# Mutating a nanobody against a Rhodococcus transglycosylase

The starting design was a 119-residue nanobody (VHH), modelled on a largely helical surface of a transglycosylase SLT domain-containing protein from Rhodococcus. All structures and binding outcomes here were computed rather than measured.

Target sequence: MGDHADLAAGQIPPEFEKWLPLSAAQCRELCPAILAAQLKQESGFTVGLTSPSGAQGYAQFLPGTWASYGYPVDEAGQVTGPAGAGDPNDVGDAVMAQGRYNCAVADTLRPGIESGAISGDPVALMLAGYNAGPGAVQQFGGTPPYAETQNYVTTITGTAAAYDLAR

Starting nanobody: QVQLVESGGGLVQAGGTLKLSCAASGSIDGLVALAWYRQAPGKQRELVASILSARLKIYADSVKGRFTISKDNAENTLYLRMNSLKPEDTAVYYCKALLHEYYEDTDYWGQGTQVTVSS

The predicted pose of the binder on its target:
Amino acid sequence: MGDHADLAAGQIPPEFEKWLPLSAAQCRELCPAILAAQLKQESGFTVGLTSPSGAQGYAQFLPGTWASYGYPVDEAGQVTGPAGAGDPNDVGDAVMAQGRYNCAVADTLRPGIESGAISGDPVALMLAGYNAGPGAVQQFGGTPPYAETQNYVTTITGTAAAYDLAR
Amino acid sequence: QVQLVESGGGLVQAGGTLKLSCAASGSIDGLVALAWYRQAPGKQRELVASILSARLKIYADSVKGRFTISKDNAENTLYLRMNSLKPEDTAVYYCKALLHEYYEDTDYWGQGTQVTVSS
Repeated sequence: MGDHADLAAGQIPPEFEKWLPLSAAQCRELCPAILAAQLKQESGFTVGLTSPSGAQGYAQFLPGTWASYGYPVDEAGQVTGPAGAGDPNDVGDAVMAQGRYNCAVADTLRPGIESGAISGDPVALMLAGYNAGPGAVQQFGGTPPYAETQNYVTTITGTAAAYDLAR
Repeated sequence: QVQLVESGGGLVQAGGTLKLSCAASGSIDGLVALAWYRQAPGKQRELVASILSARLKIYADSVKGRFTISKDNAENTLYLRMNSLKPEDTAVYYCKALLHEYYEDTDYWGQGTQVTVSS
């Protein structure tokens, strides 16, 4: 899952299609299929969602995480304002923040993965860290034993594989 | 549970160089968005630089090309190397980190260190 596989037209809502490759380019652990599958799991591509825990928007960011990673972007994905000033219900802002935070999680986990302190597939571990926090992945040395997090990782990696096959 | 302690501030003449340090201790697993902020007298606190990921560093336009943010993972220390200092860089500099957990986010701030740049 290290390459940035393209999605076929019509597999996701059209307004997301341009943003997935732009966001996936932010680090090697991402690809458009993984980002799309994650968005489907997080929000079903539905605008305006707020979870019981306060997670907001297309990529379901907690407000504190959004304050650090939620930038407003222009049509090319370039940052146009301060951290936290983006709109989690704007497709560009949300998808660019999604990739930005995933890459931060991947980077946080990389030393433990390389040393063997963390076991598992790096992309799966990144997804686990996005859902449960990177600290939990570090503490358990892998995907935490939380049913929700395990289902999150399995569903997203399975959906992403289906997108790649339909290509 | 996380403590951030800044050091390295002081008085320096314009054109000079300083290196700030921020030592993190306590339950530091999972910290992200390590950043330096500053607050000049009568102004709002502003972001100076942040490490959002290993390959993504953000700088305020006013410091780009002059300041460099970095971290030493073995020492759990965040650095800000400040070159070509100007009087307008005079401020209290603060270290910040975010702890993101499944149900909550927590911001941790240091106490601040004064940087004064004389003409």

Residues are numbered sequentially along each chain, not by an antibody scheme. All three binding loops, or CDRs, met the target. In CDR1, Val32 and Ala33 rested on target Tyr69, while Gly30 reached target Gln138. CDR2 spread from target Tyr69 and Tyr71 to the helix bearing Arg100, Ala104 and Asp107. CDR3 covered target Leu62, Gly64 and Thr65, and its Tyr102 hydrogen-bonded to target Glu148.

Mutant 1. L52A shortened a CDR2 leucine that lay against target Tyr69 and Tyr71 and made a backbone hydrogen bond to Tyr69. This mutation was predicted to strongly disfavor binding. No reliable pose emerged, but alanine was probably too small to cover the two aromatic rings.

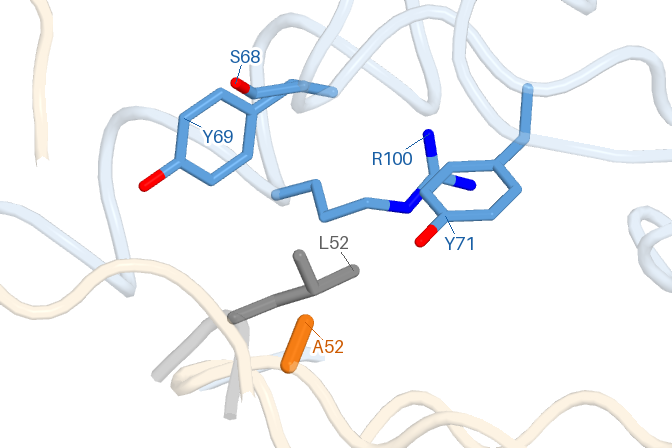
L52A beside target Tyr69, Tyr71 and Arg100, with the old side chain in gray, the new one in orange and target residues in blue. These views use one predicted model apiece and draw its polar contacts as dashes; the text follows the consensus of the predictions, so the two can differ.

Mutant 2. S53N replaced a CDR2 serine that touched target Ala104 and hydrogen-bonded to target Asp107. The variant's predicted binding was far weaker than that of the starting design. It could not be placed with confidence; the larger amide may have been hard to fit so close to the helix.

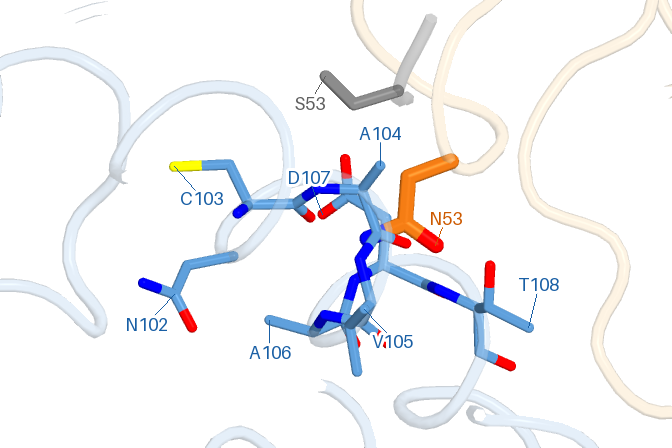
S53N laid onto the earlier design's pose, near target Cys103, Ala104 and Asp107.

Mutant 3. D105S changed a CDR3 aspartate that contacted target Leu62 and hydrogen-bonded to target Gly64 and Thr65. The calculations estimated that it boosted binding, making this the best design so far. Ser105 still touched Gly64 and bonded to Thr65. Having fewer contacts does not explain the gain, but a neutral hydroxyl may cost less to pull out of water than a carboxylate.

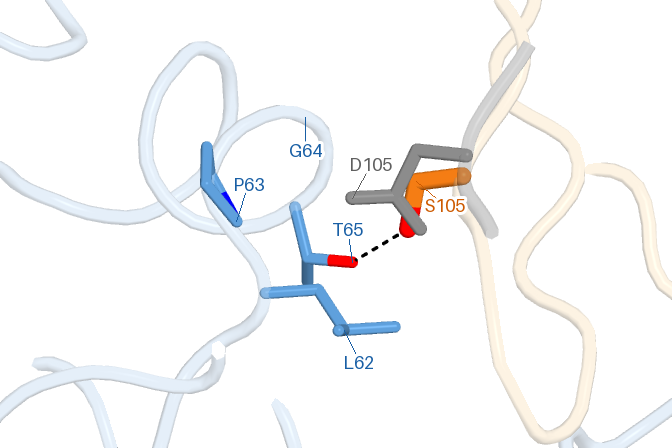
D105S beside target Leu62, Gly64 and Thr65.

Mutant 4. With D105S carried forward, I58L altered a CDR2 isoleucine that only grazed target Tyr71. Relative to the best design so far, predicted affinity was lowered. Leu58 actually sat more fully against Tyr71, so the contacts do not account for the loss.

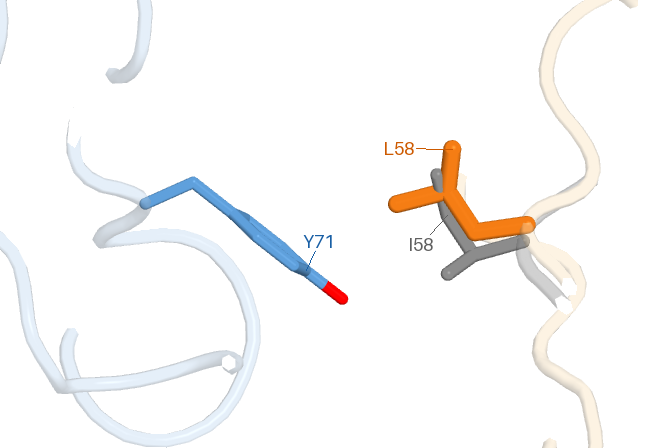
I58L beside target Tyr71.

Mutant 5. L52E/S105N changed both the leucine on target Tyr69 and Tyr71 and the serine bonded to target Thr65. The pair was predicted to strongly disfavor binding, and gave no trustworthy pose. Burying a charge against the tyrosines was a plausible cause, although this mutant could not separate the two mutations.

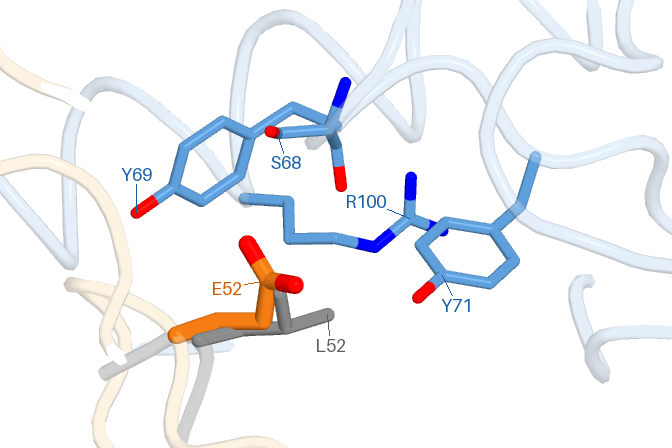
L52E laid onto the earlier design's pose, near target Tyr69, Tyr71 and Arg100.

Mutant 6. H100M replaced a CDR3 histidine lying against target Leu62 and Tyr101. Its modelled binding was weaker than that of the best design so far. Met100 touched target Thr65 and Tyr101, and binder Tyr102 traded target Asn131 for Tyr146. Binder Leu98 lost its packing on Thr65 and binder Ser105 its hydrogen bond there, suggesting that the flexible methionine unsettled its neighbors.

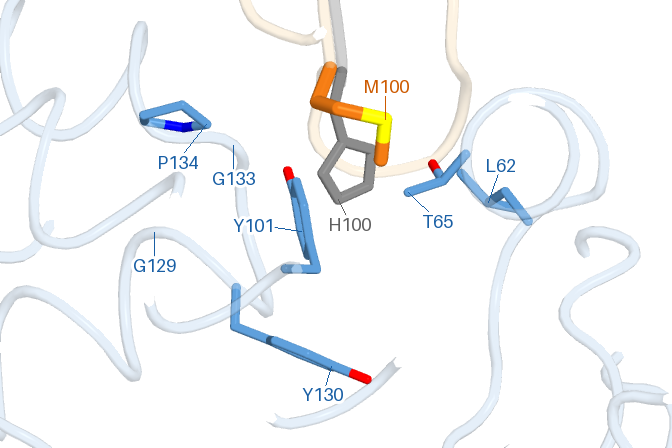
H100M among target Leu62, Thr65, Tyr101 and Gly133.

Mutant 7. L98A trimmed a CDR3 leucine that rested on target Thr65 and Tyr69. The calculations estimated that it greatly diminished binding. There was no dependable structure to inspect, but the shorter side chain probably left a gap in the hydrophobic packing.

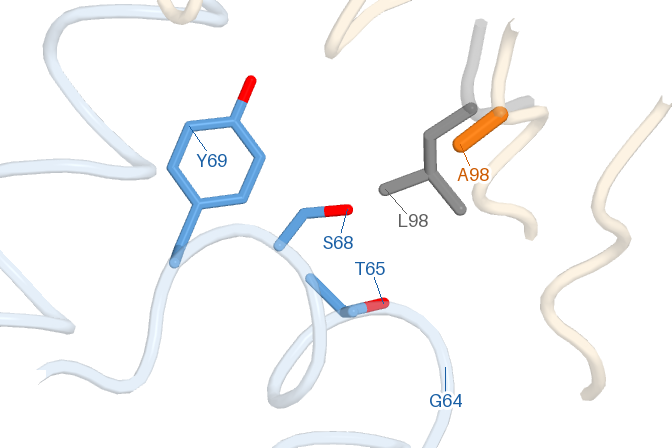
L98A beside target Thr65, Ser68 and Tyr69.

Mutant 8. G30R put arginine in place of the CDR1 glycine whose backbone hydrogen-bonded to target Gln138. Predicted affinity fell far below that of the best design so far, and the pose was uncertain. The long, charged side chain may have fitted poorly, or the loop may have relied on backbone angles that glycine adopts most easily.

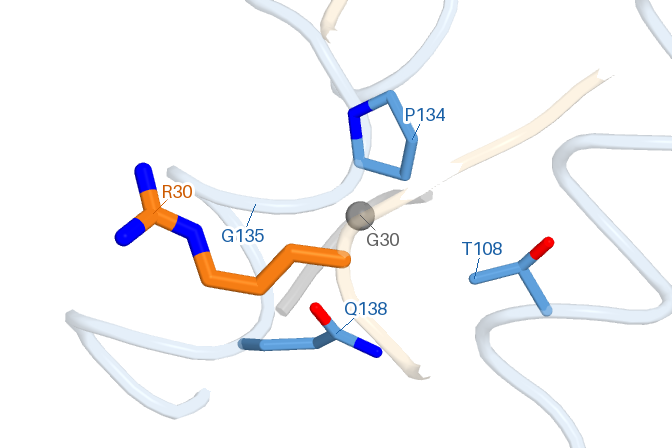
G30R near target Thr108, Pro134 and Gln138.

Mutant 9. L52E/S105D replaced the leucine on target Tyr69 and Tyr71 and returned the serine by target Gly64 and Thr65 to aspartate. Together they were predicted to strongly disfavor binding, with no convincing pose. This sequence was simply the starting design plus L52E, which pointed to glutamate as a poor partner for the aromatic patch.

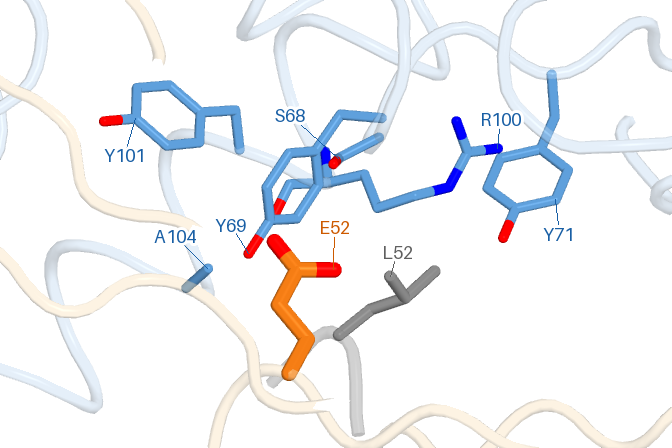
L52E laid onto the earlier design's pose, near target Tyr69, Tyr71, Arg100 and Ala104.

Mutant 10. A33F enlarged a CDR1 alanine that touched target Tyr69 and bonded to it through the backbone. The variant's computed binding was weaker than that of the best design so far. Phe33 found no consistent partner. Binder Leu34, Leu56 and Ile58 gained contacts, but binder Ser53 left target Ala104, and hydrogen bonds from binder Leu52 to target Tyr69 and binder Lys96 to target Ser68 disappeared. The ring seems to have shifted how the nanobody sat.

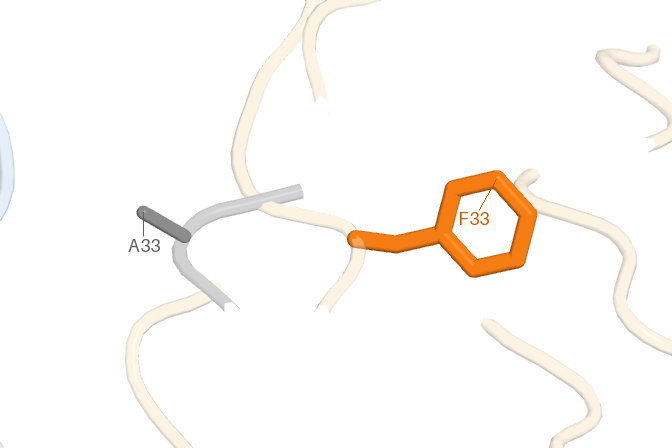
A33F with the old binder laid onto the new pose and no target residue close enough to draw.

Mutant 11. L52W placed the largest aromatic side chain where leucine met target Tyr69 and Tyr71. Binding was estimated to be sharply diminished. No clear placement emerged, but tryptophan's double ring may have exceeded the available space.

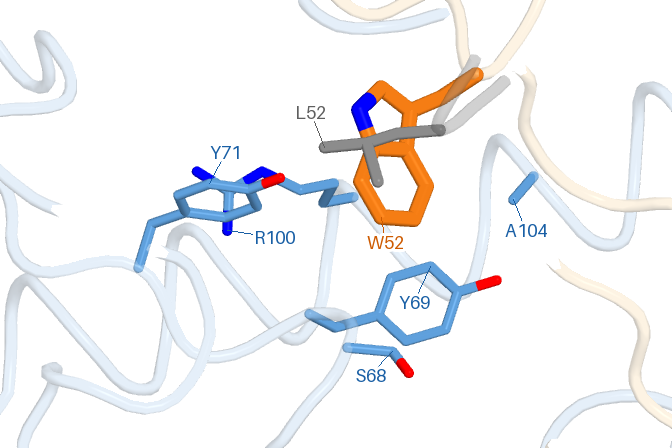
L52W beside target Tyr69, Tyr71 and Arg100.

Mutant 12. S53Y replaced the CDR2 serine, which in the best design so far leaned on target Ala104. Relative to that design, predicted affinity was greatly lowered. The pose was unresolved, though crowding between the ring and the helix seemed likely.

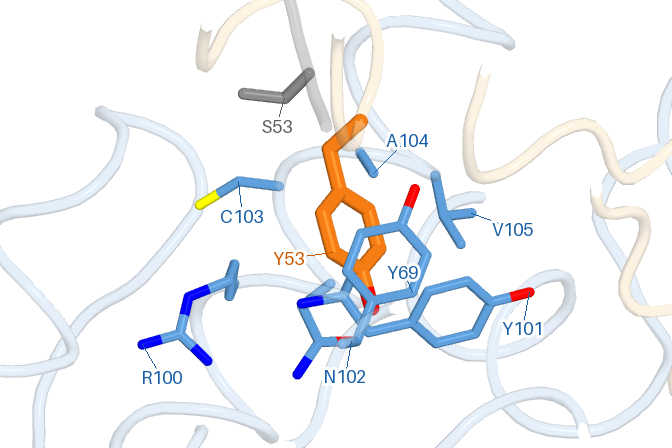
S53Y laid onto the earlier design's pose, near target Arg100, Cys103 and Ala104.

Mutant 13. S53W changed the same serine beside target Ala104 to tryptophan. It was predicted to strongly disfavor binding, again without a reliable pose. Alongside the asparagine and tyrosine results, this suggested a tight size limit at binder position 53.

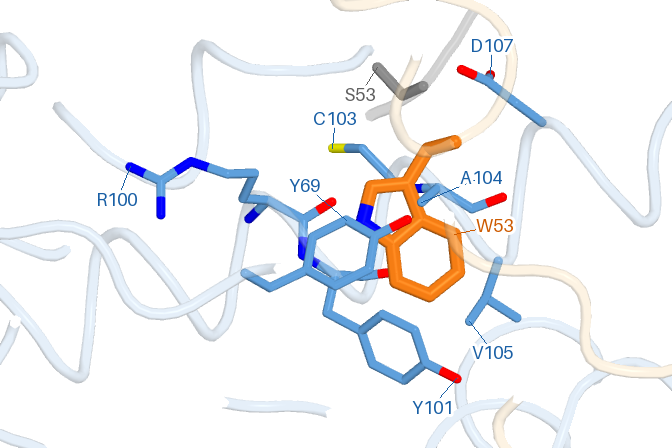
S53W laid onto the earlier design's pose, near target Arg100, Ala104 and Asp107.

Mutant 14. L98S/Y103H altered two CDR3 residues, the leucine on target Thr65 and Tyr69 and a tyrosine that brushed target Ser53 and Leu62. Modelled binding was weaker than that of the best design so far. His103 hydrogen-bonded to target Ser53, but Ser98 only skimmed target Ser68, and binder Lys96 and Ser105 lost hydrogen bonds. Losing the leucine may have been the main cost, as L98A would suggest, but neither mutation was tried alone.

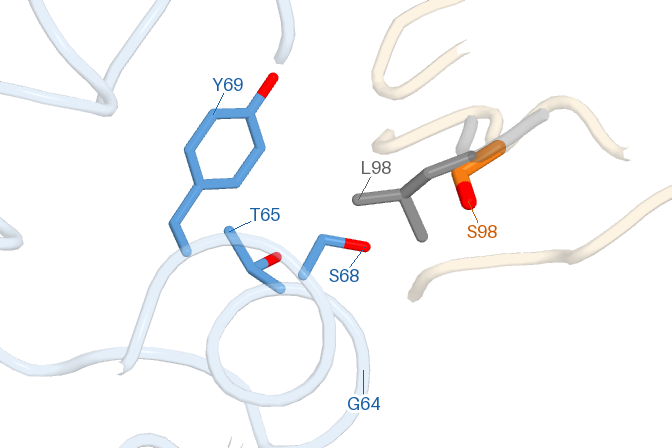
L98S beside target Thr65, Ser68 and Tyr69.

Mutant 15. V32M lengthened a CDR1 valine that rested on target Tyr69. The calculations estimated that it greatly boosted binding, and it joined D105S in the best design so far. Met32 reached target Tyr101, Ala104, Val105 and Pro134. Its flexible, nonpolar chain apparently filled a hydrophobic recess beyond valine's reach, outweighing the loss of binder Ala33's backbone bond to Tyr69.

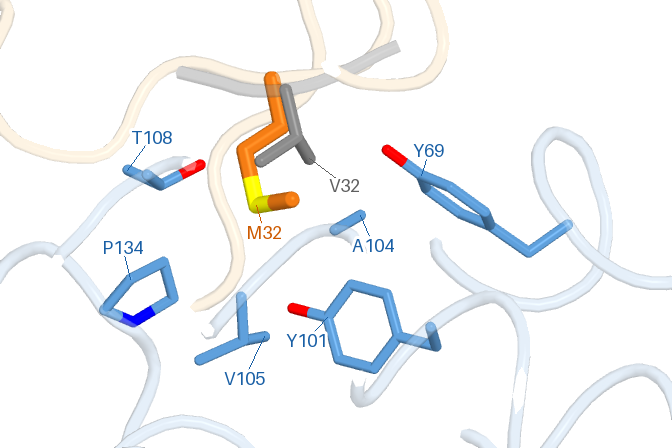
V32M among target Tyr69, Tyr101, Ala104, Val105 and Pro134.

Mutant 16. S53T/D107N changed binder Ser53, then touching target Ala104 and bonded to target Asp107, and the binder's own Asp107 in CDR3, which just reached target Gly64. Predicted affinity was raised over the best design so far, and both mutations were kept. Thr53 nestled against target Cys103 and Ala104, while Asn107 hydrogen-bonded to the Gly64 backbone. Binder Ala33 regained its bond to target Tyr69, and binder Arg55 lost both a salt bridge to target Asp107 and a like-charge approach to target Arg110. The added methyl group, the neutral amide or both could have helped.

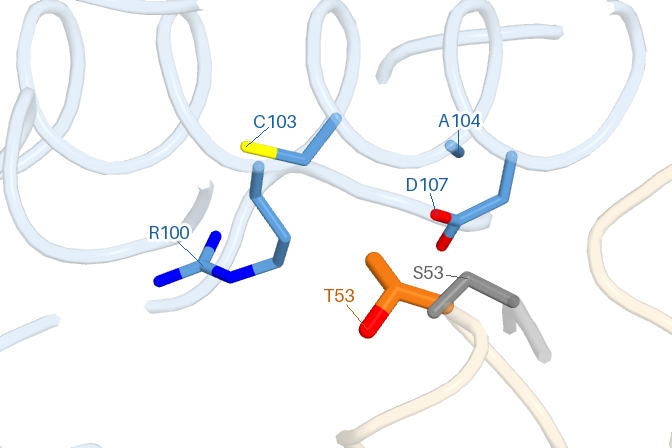
S53T beside target Cys103, Ala104 and Asp107.

Mutant 17. L52F substituted phenylalanine for the leucine lying on target Tyr69 and Tyr71. The mutation was predicted to favor binding and was carried forward. Phe52 kept both tyrosine contacts and added target Arg100, though its backbone no longer bonded to Tyr69. Binder Met32, Leu34 and Ser50 gained contacts with target Thr108, Ser68 and Tyr71, respectively, while binder Ala33 left Tyr69 and binder Thr53 left target Ala104. A single flat ring probably offered more packing surface than leucine without tryptophan's bulk.

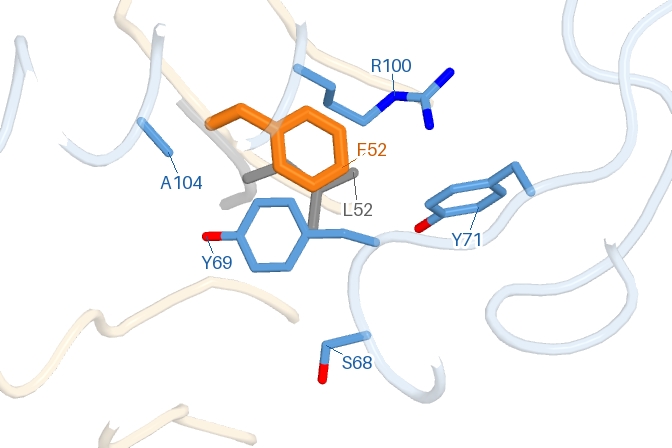
L52F beside target Tyr69, Tyr71 and Arg100.

Mutant 18. G30Y/T53N replaced the glycine bonded to target Gln138 and the threonine now lying against target Cys103 and Asp107. The variant's predicted binding was weaker than that of the best design so far. Tyr30 covered target Pro134, Gly135 and Gln138 but lacked the backbone bond, and Asn53 retained only the Asp107 contact. Earlier results at both positions suggested that either mutation could have contributed.

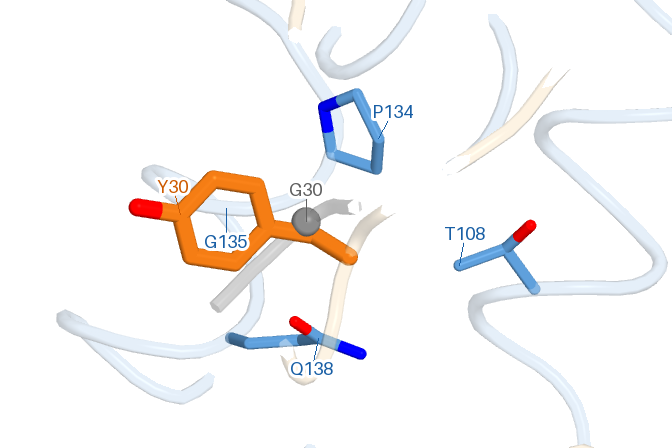
G30Y near target Pro134, Gly135 and Gln138.

The best design overall was mutant 17, carrying V32M/L52F/S53T/D105S/D107N. It was predicted to bind far better than the starting design, with a confidently modelled interface.

Final nanobody: QVQLVESGGGLVQAGGTLKLSCAASGSIDGLMALAWYRQAPGKQRELVASIFTARLKIYADSVKGRFTISKDNAENTLYLRMNSLKPEDTAVYYCKALLHEYYESTNYWGQGTQVTVSS

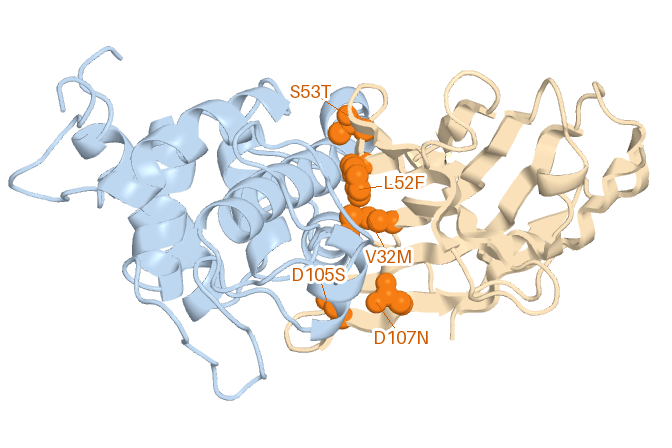
The final complex, with the target in pale blue, the binder in pale orange and side chains that differ from the start as orange spheres.

For this target, the predictions favored well-fitted hydrophobic side chains at three binder positions. These were methionine at 32, reaching toward target Tyr101, Ala104 and Pro134; phenylalanine at 52, against target Tyr69, Tyr71 and Arg100; and leucine at 98, over target Thr65 and Tyr69.

Around this core, they favored small binder residues: glycine at 30, alanine at 33, and serine or threonine at 53. Near target Gly64 and Thr65, they preferred neutral hydrogen-bonding groups, namely binder Ser105 and possibly Asn107, which was tried only alongside Thr53. Binder Ile58 and His100 fared better than their replacements. Binder Tyr102 bonded to target Glu148, and framework Lys71 and Asn73 to target Asp107, although no mutation tested their importance.

The predictions argued against shrinking binder position 52 or 98, placing glutamate or tryptophan at 52, and adding bulk at 30, 33 or, beyond threonine, 53.